XerD is a tyrosine recombinase, a type of enzyme that cuts and rejoins DNA, and the target here is a XerD sequence from Clostridium, possibly a single domain of the protein.

Target sequence: MQSNKTCPLVEQYLDYLLIIKNRSENTILEYRTDLLMFFSYIIKLRNINIVDINFEQVNLEFIKSITLQDMYSFISYCQKSLNASAGTRARKIVSIRQFWKYLKTKAHVIENNIAEELETPKLPKRIPKYLNLEESVRLLLE

The starting binder is a nanobody of 114 residues: QVQLVESGGGLVQAGGSLRLSCAASGSISDAVSVGWYRQAPGKQRELVAAIYGGSKADYADSVKGRFTLSRDNAKNTVYLQMNSLKPEDTAVYYCNVVGPQQYWGQGTQVTVSS

The two are predicted to dock like this:
């Protein structure tokens, strides 16, 4: 594979984030990575035999064909196969949700934002340390 | 960024076995697909086996039941166990990793005699 051609719609979105929203280059890289990983996942899922992955195929028609179930399938893959933390999964969900929101509300190229229903997993709360049974028994005997 | 190095190829008699290894120079934790392709002389590169969307591997019909794909994320290594080898399995075998980018190894020759 000599070239991984970019997805024009993704790069337009990332330019919007860089130029209009003044996001950092590190943030742009994270979003690009998340989105390209997601699209690679869907491409391979639909065409396991594909030799040349070319992101030019991620056009508007392809994006409109993506379902909420595809999005949850990707997040489930990240949790189960990659052992991604809840925080990591939340960041990937944000990347997907923000891209679809941009396509609807800024680029106006889609009518329905299916990612609105994509829920972010609850992050682990900081749980106060509780005495376990052994510690509790020990304290009572002291 | 990620370099893939295959090993384990060679010459083997029909009915024999080989185990291919693919060592990645960096983390493959962002991989959505890892697997092996092969290319015989005068033919197009074709999928042999891949893991995607989870731990379940998919295999080309011609190798099902004979080849087993596995990965060891801790070692950043992908394996292909090839049993009951046939002359038609003769090819250059390429490791493939797909994530935000696609990576290929240099290939390792497998030759199955008679």
């Amino acid at each position: 594979m000599q070239s991984n051609k970019t997805c024009p719609l993704v790069e337009q979105y990332l330019d919007y984030l860089l130029i209009i929203k003044n996001r950092s280059e590190n943030t742009i890289l994270e979003y690009r990575t998340d989105l390209l990983m997601f699209f690679s996942y869907i491409i391979k899922l639909r065409n396991i035999n594909i030799v040349d992955i070319n992101f030019e195929q991620v056009n508007l028609e392809f994006i409109k064909s993506i379902t909420l179930q595809d999005m949850y399938s990707f997040i489930s893959y990240c949790q189960k196969s990659l052992n991604a933390s809840a925080g990591t999964r939340a960041r990937k969900i944000v990347s997907i949700r923000q891209f679809w929101k941009y396509l609807k509300t800024k680029a106006h190229v889609i009518e329905n934002n299916i990612a609105e229903e994509l829920e972010t997993p609850k992050l682990p709360k900081r749980i106060p340390k509780y005495l376990n049974l052994e510690e509790s028994v020990r304290l009572l005997l002291e | 960024q990620v370099q893939l190095v295959e090993s384990g190829g060679g010459l083997v008699q029909a009915g024999g076995s080989l185990r291919l290894s693919c060592a990645a120079s960096g983390s493959i934790s962002d991989a959505v697909s890892v697997g092996w392709y092969r290319q015989a002389p005068g033919k197009q590169r074709e999928l042999v086996a891949a893991i995607y969307g989870g731990s379940k591997a998919d295999y080309a019909d011609s190798v099902k039941g004979r080849f087993t794909l596995s990965r060891d994320n801790a070692k950043n290594t992908v394996y292909l166990q090839m049993n009951s080898l046939k002359p038609e399995d003769t090819a250059v075998y390429y490791c493939n990793v797909v994530g935000p980018q696609q990576y290929w190894g240099q290939g390792t020759q497998v030759t199955v005699s008679s």

Residues are numbered sequentially along each chain, not by an antibody scheme. The site on the target comprises a helical stretch from T33 to L45, a loop from I48 to I53, and a second helical surface around Y77. The nanobody meets it with all three CDR loops and part of its framework.

Every structure and binding outcome here is computed, and none is measured. Each trial alters the running best, at first the starting binder, and its edits carry forward only if the prediction improves.

## Trial 1: S33→T

The binder's S33, in CDR1, rests against the target's K44, and S33→T adds a methyl group while keeping the hydroxyl. Predicted binding is much weaker, and no reliable pose emerges. A branch so close to the backbone may crowd the lysine or strain the loop.

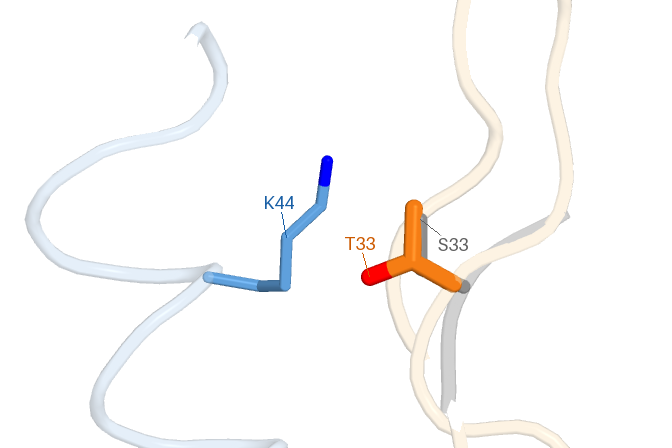
S33→T overlaid on the earlier pose beside the target's K44, with the old side chain gray, the new one orange and target residues blue. Only one of the repeated predictions is pictured each time, with dashes for its possible hydrogen bonds; the text goes by what most predictions agree on, which may be fewer bonds.

## Trial 2: P100→V

In CDR3, P100→V replaces a proline that lies against the target's T33 and M37. The result is a large predicted loss, with the binder's placement left uncertain. Valine is also nonpolar, so the difficulty is probably shape: its branched side chain may suit this part of the loop poorly.

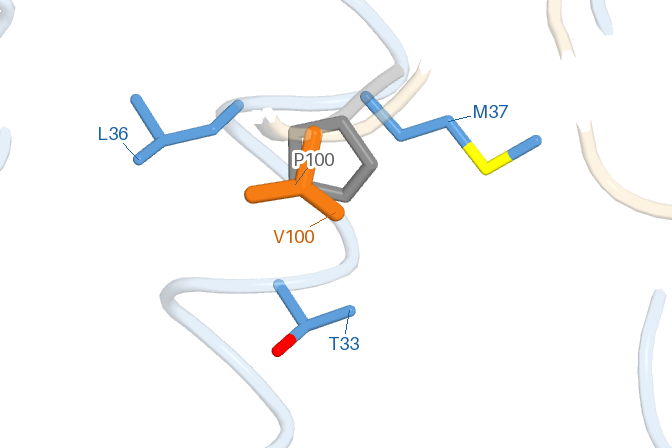
P100→V with the target's T33, L36 and M37.

## Trial 3: Q102→H

The binder's Q102, in CDR3, hydrogen-bonds to the backbone of the target's V51 and touches I53. The edit Q102→H is strongly disfavored by the calculation, which finds no convincing complex. Histidine can form hydrogen bonds, but its rigid ring probably cannot reach the backbone as a flexible glutamine does.

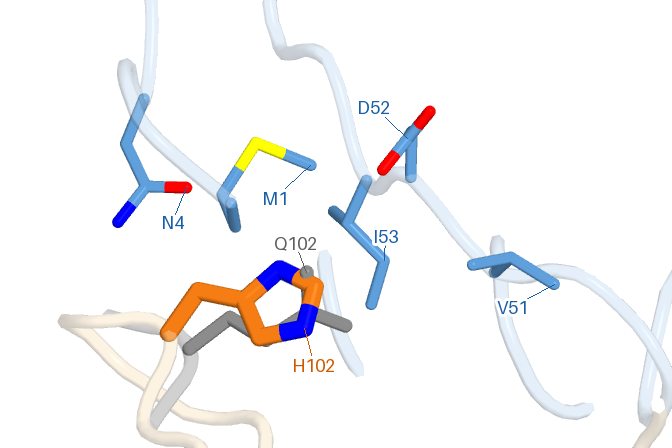
Q102→H overlaid on the earlier pose, near the target's V51, D52 and I53.

## Trial 4: Y52→F

Y52→F removes the hydroxyl from a CDR2 tyrosine that sits against the target's K44, L45 and I48. Predicted binding is stronger, and this variant becomes the running best.

The phenylalanine keeps those neighbors and adds the target's Y41. Elsewhere, the binder's R45 meets the target's V51 and the backbone of the binder's G53 bonds to S81, while the binder's V32 loses touch with S40. The patch around position 52 is largely nonpolar, counting the lysine's hydrocarbon stem, so a ring without a polar tip plausibly settles into it more easily.

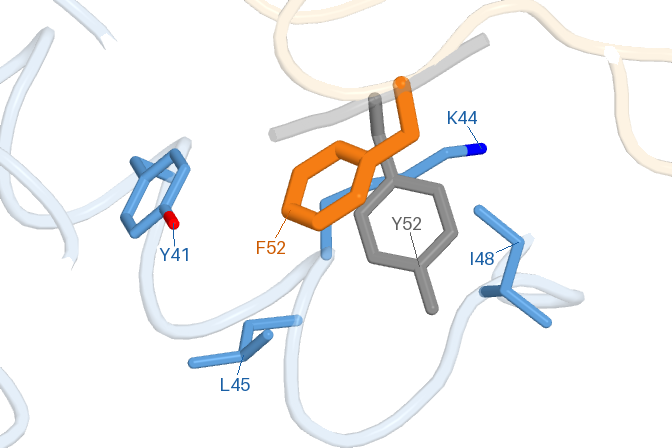
Y52→F among the target's Y41, K44, L45 and I48.

## Trial 5: S33→N and G99→N

S33→N changes the binder's serine beside the target's K44, and G99→N changes a CDR3 glycine whose backbone hydrogen-bonds to the target's S40. Together they bring a large predicted loss and no dependable pose. Both add bulk close to the target helix, and glycine may allow a backbone shape that asparagine resists, but their effects cannot be separated.

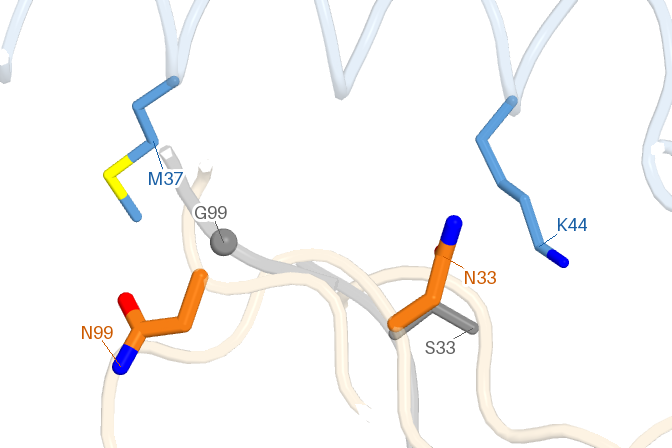
S33→N and G99→N overlaid on the earlier pose, with the target's M37 and K44.

## Trial 6: S33→T

S33→T is now made in the binder carrying F52, where the serine still touches the target's K44. Predicted binding is again far weaker, without a trustworthy pose. The same result in both backgrounds suggests that this position has little room beyond a serine.

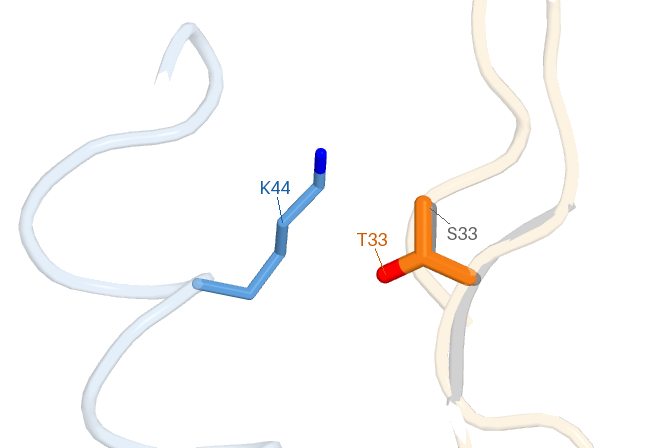
S33→T overlaid on the earlier pose, next to the target's K44.

## Trial 7: Y103→F

The binder's Y103, at the end of CDR3, has no steady contact with the target. Removing its hydroxyl by Y103→F is heavily disfavored by the calculation.

The phenylalanine touches the target's Q2, the pose shifts, and the backbone of the binder's V32 loses its hydrogen bond to the target's Y77. The tyrosine may help position CDR3, although the contacts do not establish this.

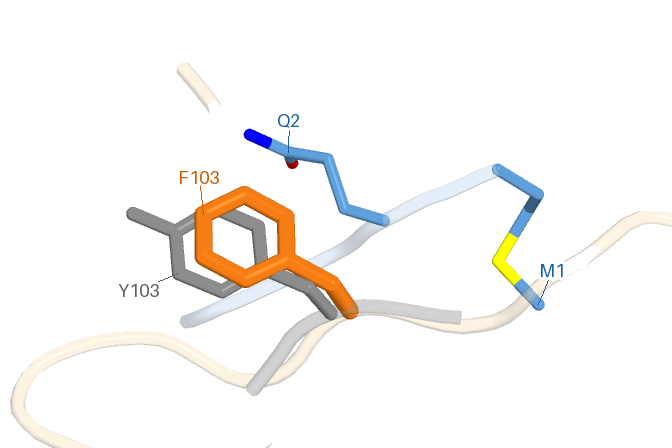
Y103→F near the target's M1 and Q2.

## Trial 8: D58→E

D58→E lengthens an acidic CDR2 side chain that only grazes the target's I48. This gives a predicted gain, and E58 joins F52 in the running best. The glutamate also just brushes I48, so the contacts do not explain the improvement.

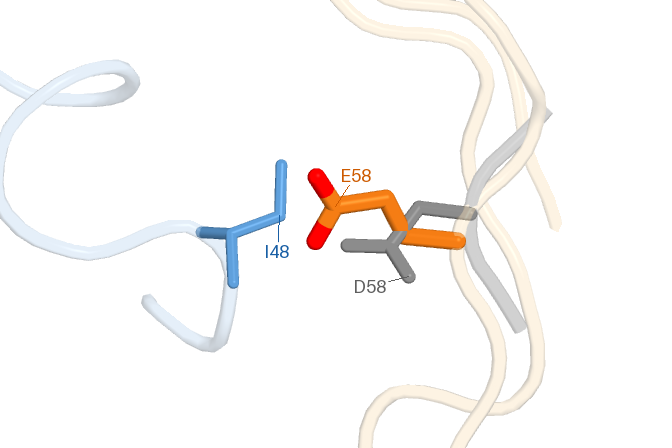
D58→E beside the target's I48.

## Trial 9: S29→W and V32→W

S29→W and V32→W put tryptophans into CDR1. The serine lightly touches the target's S81 and L82, while the valine nestles against M37, Y41 and Y77 and hydrogen-bonds to Y77 through its backbone. Predicted binding falls sharply, and the complex has no reliable arrangement. Crowding at the enclosed position 32 is a likely cause, though neither edit is tested alone.

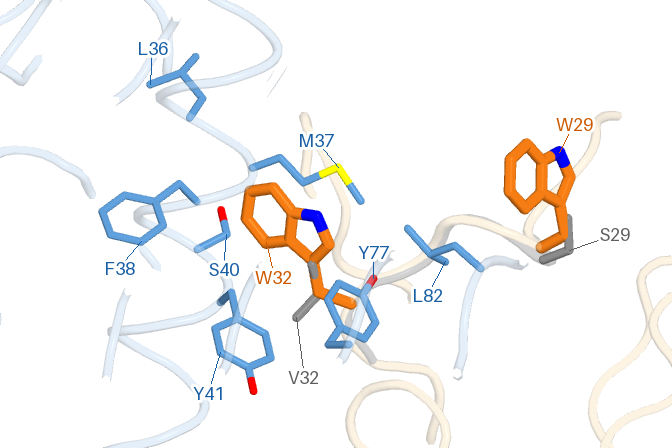
S29→W and V32→W overlaid on the earlier pose, with target residues including M37, Y41, Y77 and L82.

## Trial 10: Q102→H

In the current running best, the binder's Q102 hydrogen-bonds to the backbone of the target's V51 and I53 and lies against I53. Q102→H once more produces a large predicted loss, with no credible pose. This supports the idea that the target loop needs the reach and geometry of glutamine's amide.

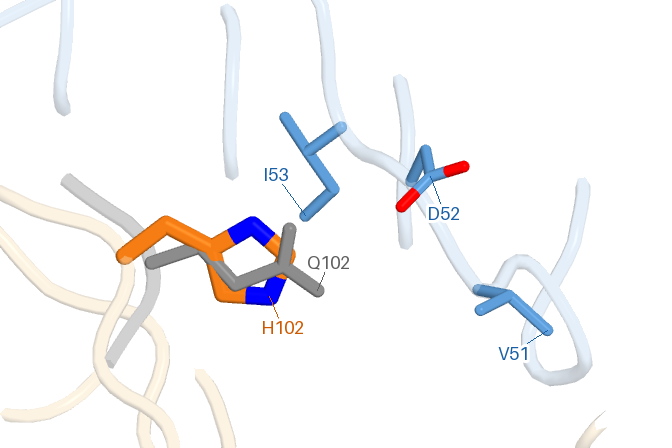
Q102→H overlaid on the earlier pose, beside the target's V51, D52 and I53.

## Trial 11: G54→P

G54→P places proline in CDR2, where the glycine makes only glancing contact with the target's S81. The calculation strongly disfavors it.

The proline reaches the target's Y77, but hydrogen bonds disappear between the binder's D30 backbone and Y77, and between the binder's Q102 and the target's I53 backbone. Proline restricts a backbone that glycine leaves free, which may reshape the loop and unseat other parts of the interface.

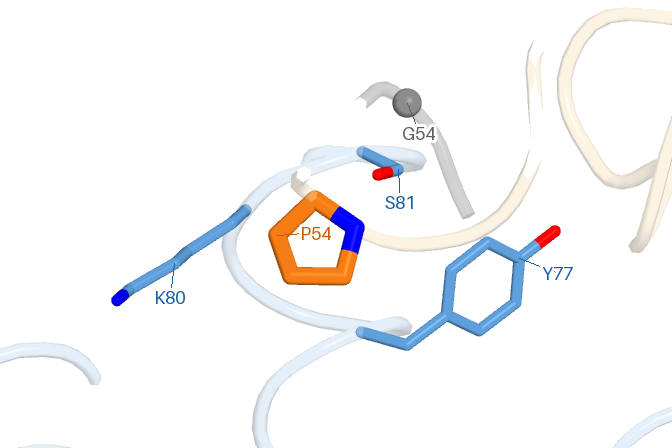
G54→P near the target's Y77, K80 and S81.

## Trial 12: V32→L

V32→L enlarges the CDR1 residue lying among the target's M37, Y41 and Y77. Predicted binding is weaker.

Leucine keeps those contacts and the backbone bond to Y77, and adds the target's S40. The binder's P100 gains contact with M37, and the backbone bond to S81 passes from the binder's G53 to G54. However, the binder's S33 leaves K44 and its D30 loses the bond to Y77. The longer side chain seems to fit at the cost of displacing its neighbors.

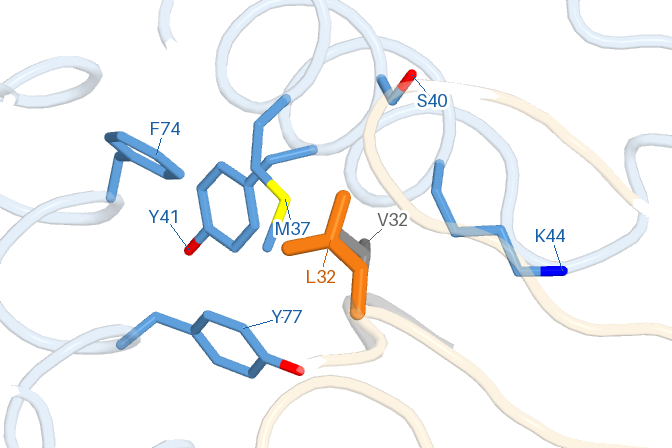
V32→L among the target's M37, S40, Y41, K44, F74 and Y77.

## Trial 13: V98→L

The binder's V98, in CDR3, rests on the target's I53. Extending it by V98→L leads to a large predicted loss.

Leucine touches the target's S40 and K44 as well as I53, yet the binder's D30 and Q102 lose their hydrogen bonds to Y77 and the I53 backbone, respectively. The extra bulk may act as a wedge, making local contacts while loosening those farther away.

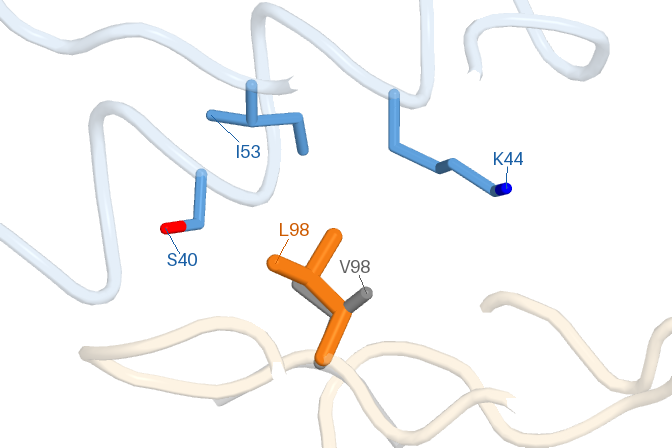
V98→L with the target's S40, K44 and I53.

## Trial 14: V32→I and F52→Y

V32→I enlarges the binder's valine beside the target's M37, Y41 and Y77, while F52→Y restores the hydroxyl to the ring lying on Y41, K44, L45 and I48. Predicted binding is much weaker.

Isoleucine keeps the packing but loses the backbone bond to Y77, and tyrosine retains only I48. The binder's D30 bond to Y77 and Q102 bond to I53 also go, while its P100 meets M37 and the S81 bond moves from G53 to G54. Earlier trials suggest that both added bulk at 32 and a hydroxyl at 52 could contribute.

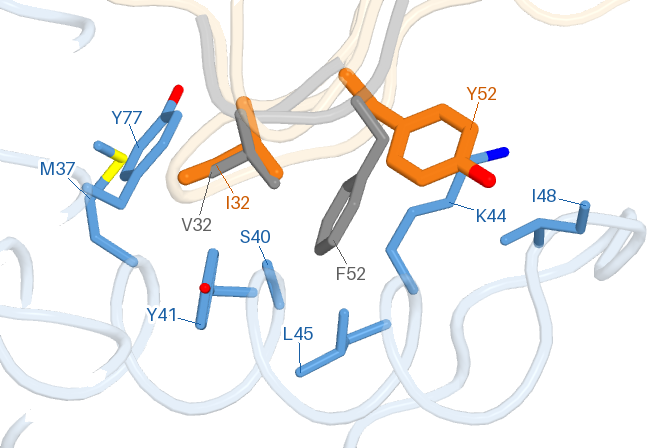
V32→I and F52→Y with target residues including M37, Y41, K44, L45, I48 and Y77.

## Trial 15: F52→V and P100→S

F52→V shrinks the binder's side chain on the target's Y41, K44, L45 and I48, and P100→S replaces the proline, which now touches only the target's T33. The pair is favored by the calculation, and both edits enter the running best.

Valine keeps all of the ring's partners, and serine touches T33, L36 and M37. The binder's A50 now meets the target's I48, its Y37 bonds to the I48 backbone, and its V32 regains S40. In exchange, V32 leaves the target's Y77, and D30 loses its bond there. Smaller side chains may let the binder sit closer to the helix and adjoining loop, but neither edit can be credited alone.

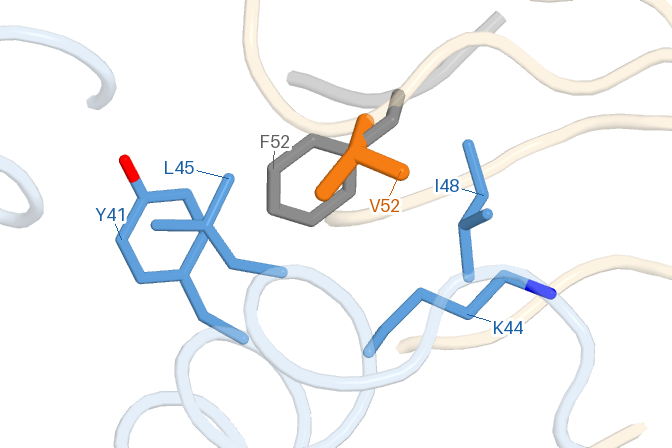
F52→V among the target's Y41, K44, L45 and I48.

## What this target wants

The best design overall carries Y52→V, D58→E and P100→S. Its predicted binding is far stronger than that of the starting binder, and its interface is modelled with confidence.

Final sequence: QVQLVESGGGLVQAGGSLRLSCAASGSISDAVSVGWYRQAPGKQRELVAAIVGGSKAEYADSVKGRFTLSRDNAKNTVYLQMNSLKPEDTAVYYCNVVGSQQYWGQGTQVTVSS

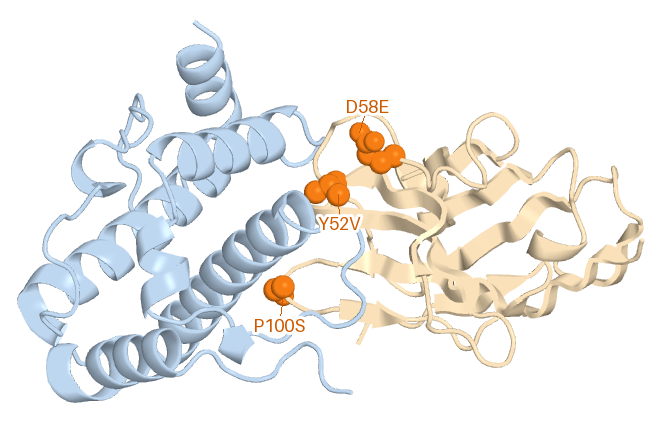
The final complex, with the target pale blue, the binder pale orange and side chains that differ from the start as orange spheres.

Along the target helix, the predictions favor compact binder residues: valine at 32 against M37, S40 and Y41, serine at 33 against K44, and a nonpolar side chain at 52 on Y41, K44, L45 and I48. Serine at 100 is favored alongside V52, whereas valine at 100 is disfavored. The binder's G99 and A31 supply backbone hydrogen bonds to the target's S40 and Y77.

At the target loop, the predictions favor valine at binder position 98 against I53, glutamine at 102 bonding to the V51 backbone, and glutamate at 58 beside I48. The framework shares the load, though it is untested by edits: the binder's Y37 bonds to the target's K44 and the backbone of I48 and I50, while its L47 and W104 cover I48 and V51.

The predictions disfavor added bulk at binder positions 32, 33 and 98, proline at 54, histidine at 102, and loss of the tyrosine hydroxyl at 103. They favor a close fit that preserves the hydrogen bonds to the target loop over larger side chains that simply touch more of the surface.